# Editing a minibinder against a Mucilaginibacter DUF4251 domain-containing protein

The target is a DUF4251 domain-containing protein from Mucilaginibacter.

Target sequence: MKKARYLLLFALMFSAAVNAQTAWVAQKLDEQFLVKFPAAPLKEVRNDVDVYTLRQADSVAYSANMVDYFVMAHLDSAALAPIKDDQRFADGLRTGIASKKINYTFGPATIGKWETYTTYNLTGVDNTTKSTLYLQMILVGSRVYSLSCRVPVNVDTKDKDLFFGSAELLKK

Starting binder: MLIKITKKQLKEFIDFLGFILENIDGPNEILQKAYDKMKEKLDKVDDDDDDDDDDDVEVVVDEDGNGFYIFILFVKDD

In silico complex, binder last:
């Protein structure tokens, strides 16, 4: 009798644990691109740009947005083609970020690939908190998808890699 | 929005816009106006007593810290 109760309680706890697995939230940045956050992000509109942000209980923070260079500066994909893979373009993006993130020390901007698309990658350390900011910018046509994750000092997380790895270009 | 950047950063942004303008096909009026405006601002700041490229300069930028958005929005708001 008592053993049967314990087996039932154990089975209920096991079932609840399995059913409580949290699915990451897919957030579309536009009609063609999404990234998954570990929980539902907050949407804010800043200077006509939708910015999606999330700060977790461990103080790991995530952000994502899209900027279209054609809308803002009439730079289409053809105009970007001769410059997008030049280190001078990546260096210019670093300067822009560093000018806003004034309390950070950034390493060099690096050029990479995501699928077939050029990426610009930047890592900075907050001079006060020693948190690390990881940025990846993905250029698709004239649109730049900016993803960031800030990891506090002494926090070990796999969620950063899951966040960046969740980026997906949708079929039309 | 108004923030401070260093004179060195202003020079670097001017060089960035110049690089783009030299390497795209044809003119770009939005970027050319931004380039000319930033050159004019640099000339006004201080060419006579060039004591420190770390001096602060006030420019209009976006608060979210995205490099693309900051530069593009700055250009568009002129």
């Amino acid at each position: 009798m008592k053993k049967a109760r314990y087996l039932l309680l154990f089975a209920l706890m096991f079932s609840a644990a399995v059913n409580a697995q949290t699915a990451w939230v897919a957030q579309k940045l536009d009609e063609q691109f999404l990234v998954k956050f570990p929980a539902a992000p907050l949407k804010e509109v800043r200077n006509d740009v939708d910015v999606y942000t999330l700060r977790q209980a461990d103080s790991v923070a995530y952000s994502a947005n899209m900027v279209d260079y054609f809308v803002m500066a009439h730079l289409d994909s053809a105009a970007l083609a001769p410059i997008k893979d030049d280190q001078r373009f990546a260096d210019g993006l670093r300067t822009g970020i560093a000018s806003k993130k004034i309390n950070y020390t950034f390493g060099p901007a690096t050029i990479g690939k995501w699928e077939t698309y050029t990426t610009y990658n930047l890592t900075g350390v907050d001079n006060t908190t020693k948190s690390t900011l990881y940025l990846q910018m993905i250029l698709v046509g004239s649109r730049v998808y900016s993803l960031s994750c800030r990891v506090p000092v002494n926090v070990d997380t796999k969620d950063k890699d899951l966040f960046f790895g969740s980026a997906e270009l949708l079929k039309k | 929005m108004l923030i401070k950047i260093t004179k060195k950063q202003l020079k670097e942004f001017i060089d960035f816009l110049g690089f783009i303008l030299e390497n795209i096909d044809g003119p770009n009026e939005i970027l050319q106006k931004a380039y000319d405006k930033m050159k004019e601002k640099l000339d006004k700041v201080d060419d006579d007593d060039d004591d420190d490229d770390d001096d602060d300069v006030e420019v209009v930028v976006d608060e979210d810290g995205n490099g693309f958005y900051i530069f593009i929005l700055f250009v568009k708001d002129d």

All structures and binding outcomes here came from computer prediction, not from measurement.

## G26->Q/F68->V/K76->L

Binder residues G26 and K76 sat in loops and F68 in helix 3, none in steady contact with the target. The predicted effect of editing them was favorable, and this variant became the best design so far.

Q26 and V68 made no steady contact either, while L76 grazed target R46 and binder Q9 picked up target T95. Removing a positive charge near an arginine may have helped, but the contacts explained little.

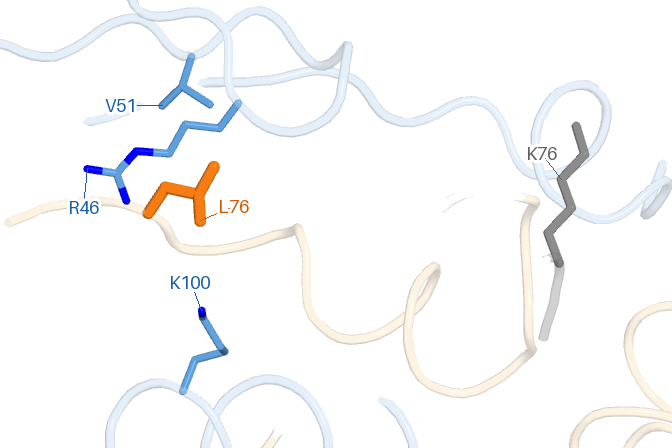
K76->L near target R46, V51 and K100, with the old binder overlaid on the new pose (old side chain gray, new one orange, target residues blue). Throughout, dashed lines are the polar contacts of just the one model drawn; the text follows the consensus of the predictions, so the two can differ.

## F19->Y/Y69->Q/L76->F

In the binder, F19 of helix 1 lay against target I83, D86, R88 and F89, Y69 of helix 3 met target N47, and L76 brushed target R46. Given these edits, the variant was expected to fall short of the best design so far.

Y19 kept its neighbors and added a hydrogen bond to target D86, but Q69 lost contact and F76 only skimmed the surface. Helix 1 also lost packing against target T95 and F89, which may have outweighed the new bond.

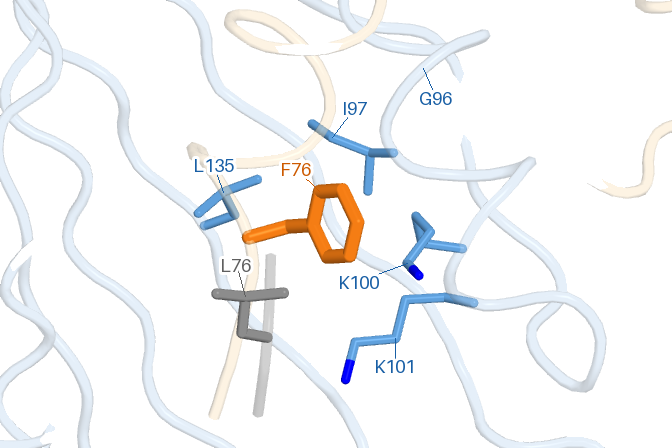
L76->F near target I97, K101 and L135, with the old binder overlaid on the new pose.

## F19->M/L76->G

These edits replaced the binder's F19 ring, on the target's I83–F89 patch, and its L76 side chain, near target R46. Under them, predicted binding was worse.

M19 no longer reached target D86. The backbones of binder G76 and V75 formed hydrogen bonds to target S63 and K101, respectively, but these perhaps could not repay the loss of a ring and the flexibility that glycine brings.

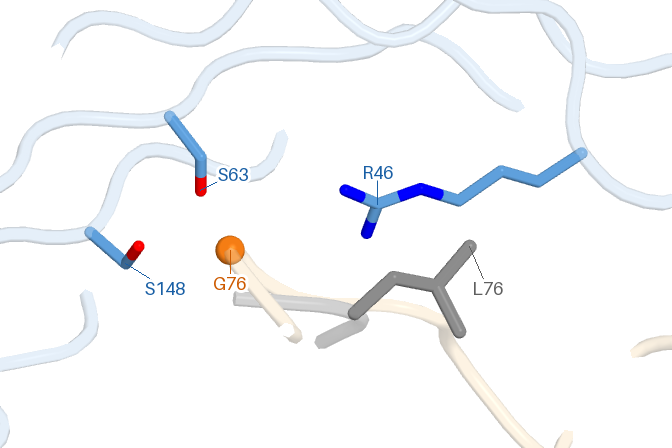
L76->G near target R46, S63 and S148, with the old binder overlaid on the new pose.

## I70->K/L76->V

Binder I70, in helix 3, rested on target M72 and A73, while L76 lightly touched target R46. In the model, the edited binder performed on par with the best design so far and was not kept.

The pose shifted. K70 formed a salt bridge with target D48 and a hydrogen bond to the target's N47 backbone, and V76 settled against target I97 and K101. Binder I72 lost target G96 and K100, so gains and losses may have canceled.

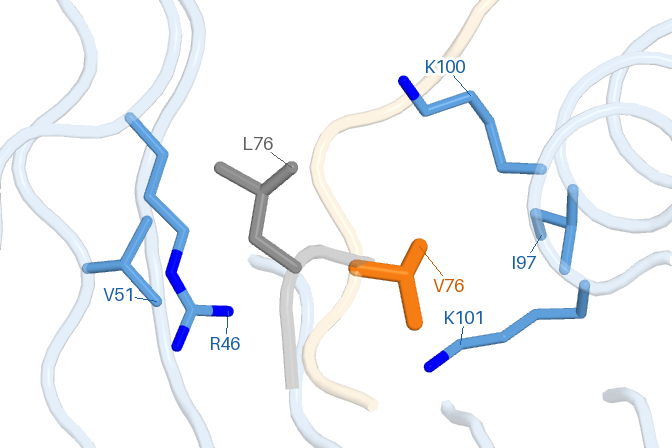
L76->V among target R46, I97 and K101.

## F19->I/I24->V

Binder F19 covered the target's I83–F89 patch, and I24, in the following loop, leaned on target L75 and A79. If both edits were made, binding would probably be severely compromised.

No reliable pose emerged. Both replacements were still hydrophobic but smaller, suggesting that this surface needed reach and shape as well as greasiness.

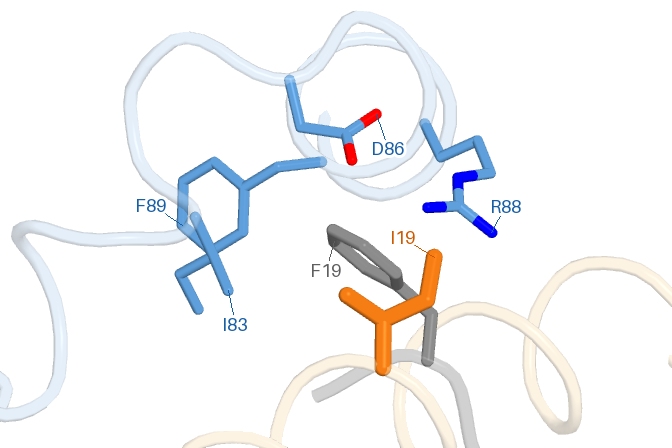
F19->I beside target I83, D86, R88 and F89.

## F16->Y/L31->Y/F71->W

The binder's F16 (helix 1) contacted target F89 and G92, its L31 (helix 2) target A73 and L75, and its F71 (helix 3) target Y69 and L93. With these edits, the binder was expected to bind far less avidly than the best design so far.

In a shifted pose, W71 took over target F89 and G92, Y16 slid toward target D86 and R88, and Y31 moved to target A79 and I83. Binder Q9 and E12 lost target S99 and T95, respectively. The larger side chains probably crowded a snug core.

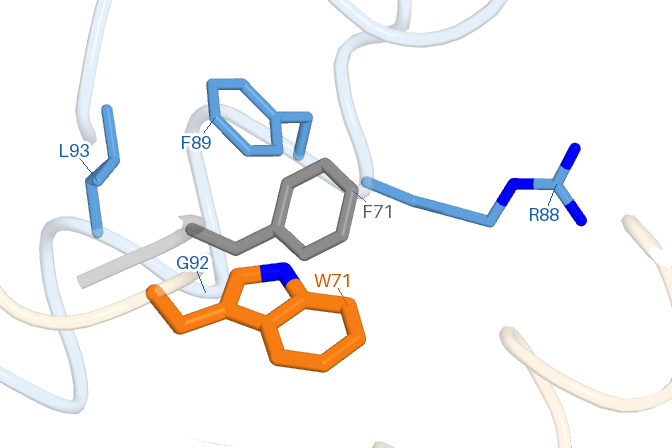
F71->W near target F89, G92 and L93, with the old binder overlaid on the new pose.

## E12->L/I30->Y/I72->K

Binder E12, in helix 1, hydrogen-bonded to target T95. The binder's I30 touched target A73, and its I72 lay against target G96 and K100. The computed effect of these edits on binding was strongly detrimental.

The model could not place the binder with confidence. Leucine cannot make E12's side-chain hydrogen bond, and a lysine near target K100 could be repelled, but neither cause was isolated.

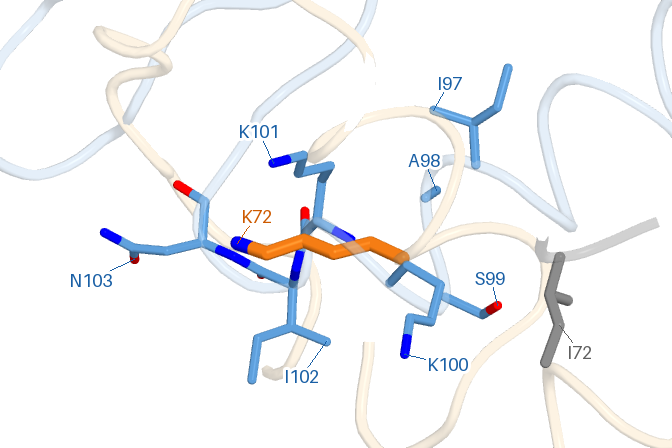
I72->K near target S99, K100 and K101, with the variant overlaid on the earlier pose.

## P27->D/L31->I

The binder's loop residue P27 had no steady target contact, whereas its L31 sat against target A73 and L75. Given this pair of edits, the variant was expected to fall far short of the best design so far.

No dependable pose was found. Losing proline may have loosened the loop, or isoleucine, which branches closer to the backbone, may have fitted poorly in helix 2.

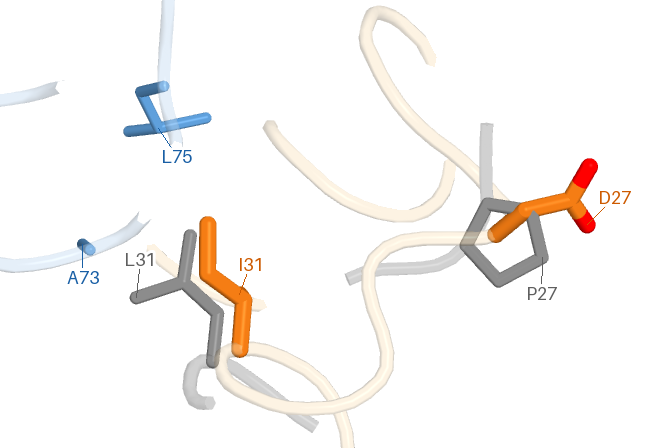
L31->I and P27->D with target A73 and L75, the variant overlaid on the earlier pose.

## I30->L/D62->P/F74->Q

Binder I30 touched target A73. Of the binder's two loop residues, D62 had no steady partner and F74 rested on target I97. Under these edits, predicted binding was better, making this the best design so far.

The pose shifted, with L30 against target H74, Q74 against target G96 and I97, and P62 still without a partner. Binder V68 gained a backbone-to-backbone hydrogen bond with target M72, and binder I70 traded target A73 for N47. This reseating of helix 3 may have mattered more than any one side chain.

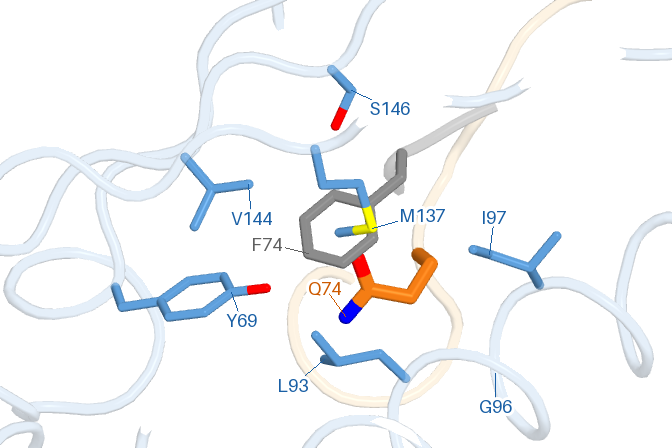
F74->Q near target L93, G96 and I97.

## L30->Q/Y69->K/Q74->M

Binder L30 met target H74, binder Q74 met target G96 and I97, and binder Y69 now lacked a steady contact. In the prediction, this variant performed much worse than the best design so far.

K69 formed a salt bridge with target D48, and M74 reached a hydrophobic pocket including target L93, I97 and M137. Yet Q30 only grazed the target, and binder L76 lost target I97. Weaker packing at those positions possibly outweighed the attractive new contacts.

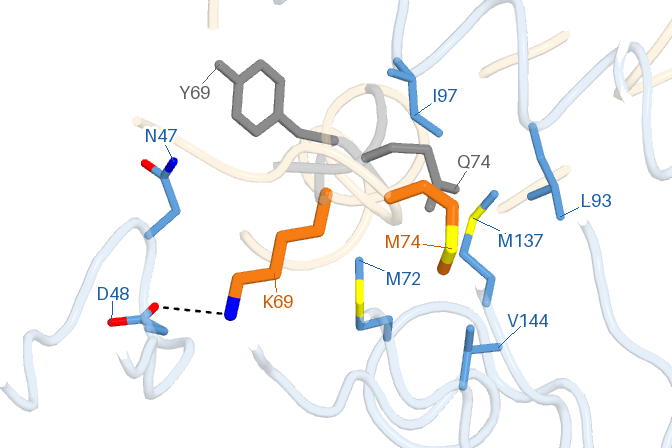
Q74->M and Y69->K with target D48, L93, I97 and M137.

## Q9->N/F13->L/L73->N

In the binder's helix 1, Q9 touched target T95 and S99, and F13 touched target T95 and G96. Binder L73 lay against target K100. If these edits were made, binding would probably be about the same, so they were not carried forward.

N9 kept its partners, L13 retained only target T95, and N73 made glancing contacts. Binder I5 and F16 gained target S99 and L93, respectively, perhaps compensating for the smaller or more polar side chains.

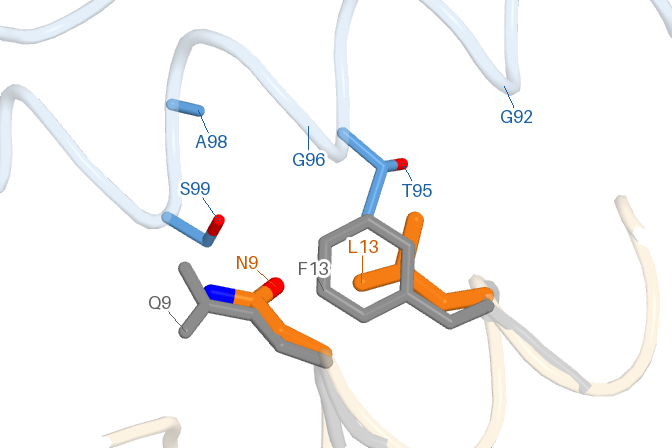
F13->L and Q9->N beside target T95, G96 and S99.

## F19->H/N28->Q/Q74->M

Binder F19 occupied the target's I83–F89 patch, binder N28 hydrogen-bonded from its loop to the backbone of target A73 and H74, and binder Q74 contacted target G96 and I97. The edited binder was predicted to bind much less avidly than the best design so far.

There was no trustworthy pose to inspect. Histidine is smaller and more polar than phenylalanine, and glutamine's extra carbon could have misplaced the amide at 28. M74 also remained a suspect.

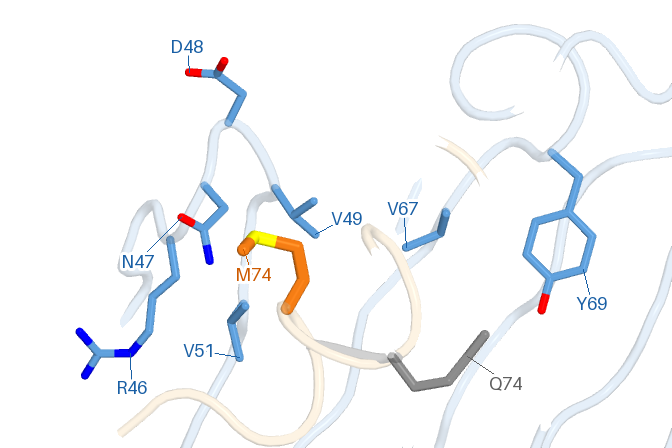
Q74->M near target V49, V67 and Y69, with the variant overlaid on the earlier pose.

## F13->Y/L30->M/D78->V

Binder F13 lay on target T95 and G96, binder L30 on target H74, and the binder's terminal D78 brushed target K101. The modelled effect of these edits on binding was detrimental.

Y13 added a hydrogen bond to target S99, M30 moved to target A73, and V78 met target L133. Losing an acid near target K101 may have hurt, though the contacts gave no clear explanation.

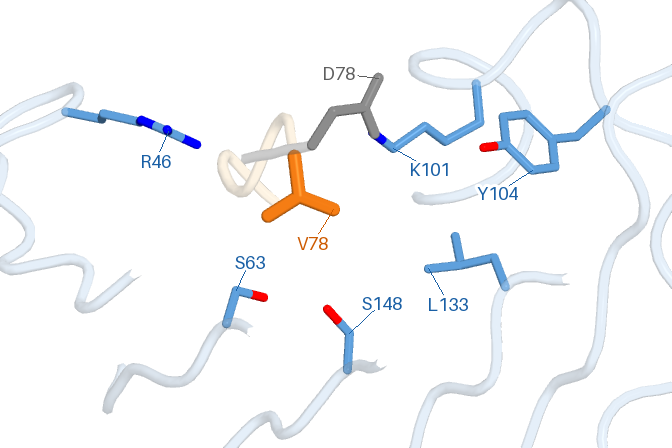
D78->V near target K101 and L133.

## I72->L/D77->S

Binder I72 now only skimmed target G96. In the binder's tail, D77 touched target T53 and formed a salt bridge with target R46, but also sat near the like-charged target E44. Given these edits, the variant was expected to surpass the best design so far, and it took that place.

L72 stayed in light contact with target G96, while the S77 backbone hydrogen-bonded to target K101. Relief from repulsion by target E44 may have been worth more than the salt bridge, although L72 could also have contributed.

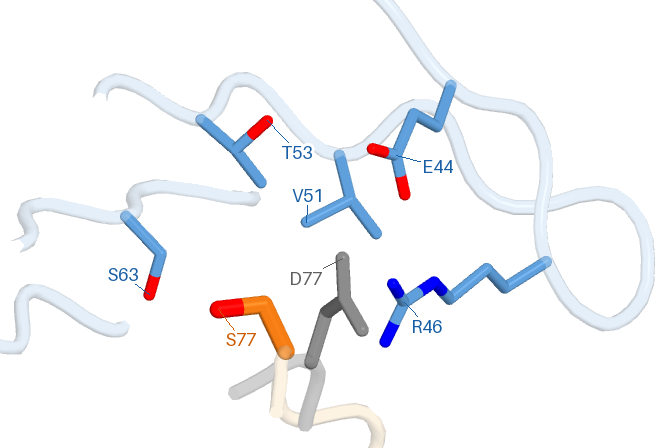
D77->S near target E44, R46 and T53.

## I70->Y/L73->Q

Binder I70 nestled among target N47, V49, V67 and M72, and binder L73 lay against target K100. Under these edits, predicted binding was essentially unaffected, and they were not kept.

Y70 held on to target N47 and M72 but lost the valines. Q73 kept target K100 and added a hydrogen bond to target S99, suggesting an even trade of packing for polar contact.

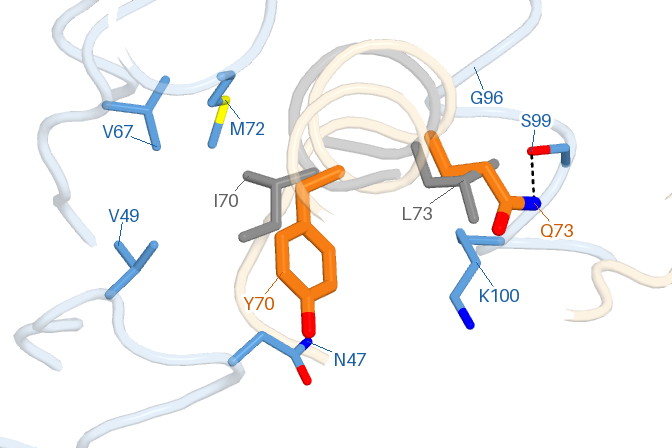
I70->Y and L73->Q with target N47, M72, S99 and K100.

## L30->Q/V68->G

Binder L30 now covered target A73 and H74, and binder V68 shared a backbone hydrogen bond with target M72. In the model, this variant performed far worse than the best design so far.

Q30 again made only glancing contact, G68 lost the hydrogen bond, and binder I70 lost target N47, V49 and V67. Glycine may have loosened helix 3 while glutamine weakened the packing of helix 2.

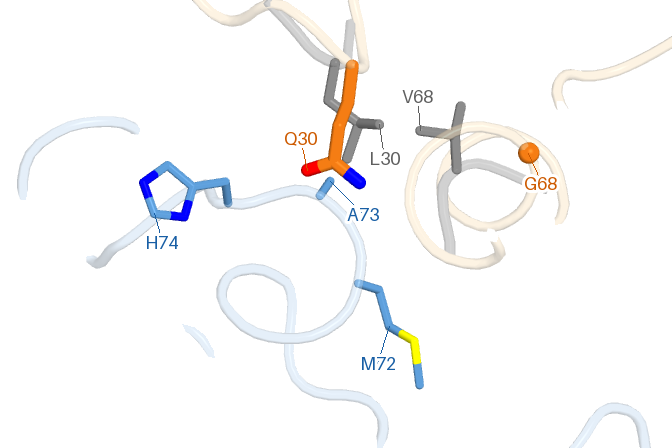
L30->Q and V68->G beside target M72, A73 and H74.

## F16->M/F19->S/I70->M

Binder F16 and F19 both pressed on target F89 and nearby residues, while binder I70 sat among target N47, V49, V67 and M72. If these edits were made, binding would probably be badly compromised.

The prediction gave no convincing pose. Stripping both rings from helix 1 likely removed much of its hydrophobic grip, though M70 was not tested separately.

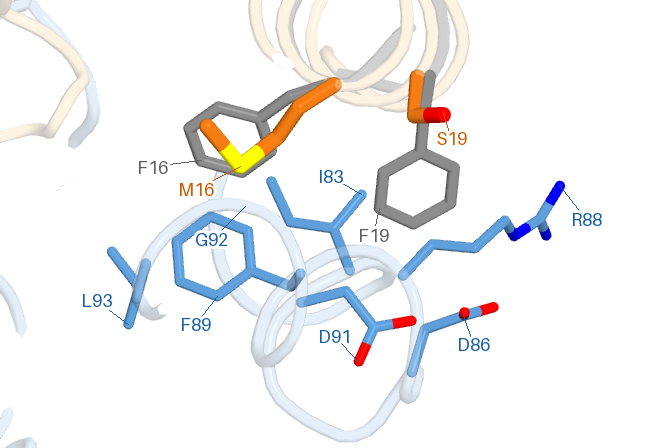
F16->M and F19->S near target I83, F89 and G92, with the variant overlaid on the earlier pose.

## What this target wants from a binder

The best design overall carried G26->Q/I30->L/D62->P/F68->V/I72->L/F74->Q/K76->L/D77->S. It was predicted to bind far better than the starting binder, with a confidently modelled interface.

Final binder: MLIKITKKQLKEFIDFLGFILENIDQPNELLQKAYDKMKEKLDKVDDDDDDDDDDDVEVVVPEDGNGVYIFLLQVLSD

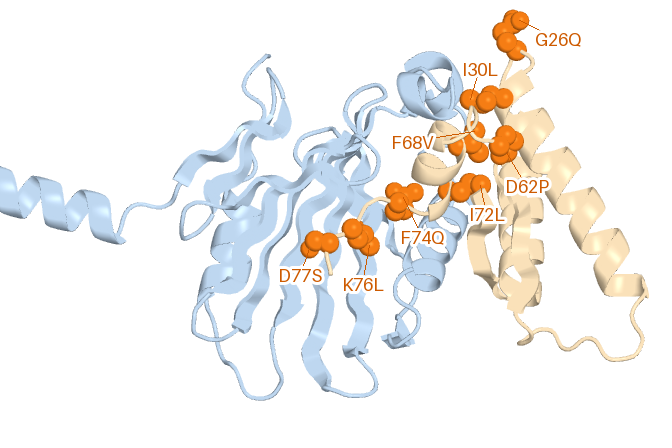
The whole final complex, with the target pale blue, the binder pale orange and side chains that differ from the start as orange spheres.

The predictions favored a closely fitted hydrophobic core. Binder F16, F19, I20 and F71 gathered around target F89, while I24, L30 and L31 covered target A73, H74, L75 and A79. Keeping phenylalanine at binder positions 16, 19 and 71 and leucine at 30 and 31 looked safest, although edits always came in groups and individual roles remain inferences.

Around that core, the model favored retaining hydrogen bonds from binder E12 to target T95, and from binder N28 and the V68 backbone to the target's M72–H74 backbone. Binder positions 9, 13, 70 and 73 appeared more forgiving. The preferred tail had glutamine at 74, a medium aliphatic side chain at 76 against target I97 and K101, and a small neutral residue at 77.

The predictions argued against resizing the core side chains, putting a polar residue at binder position 30, introducing glycine at 68 or 76, and leaving an acid next to target E44. An extra hydrogen bond or salt bridge did not by itself signal better predicted binding when packing was lost elsewhere.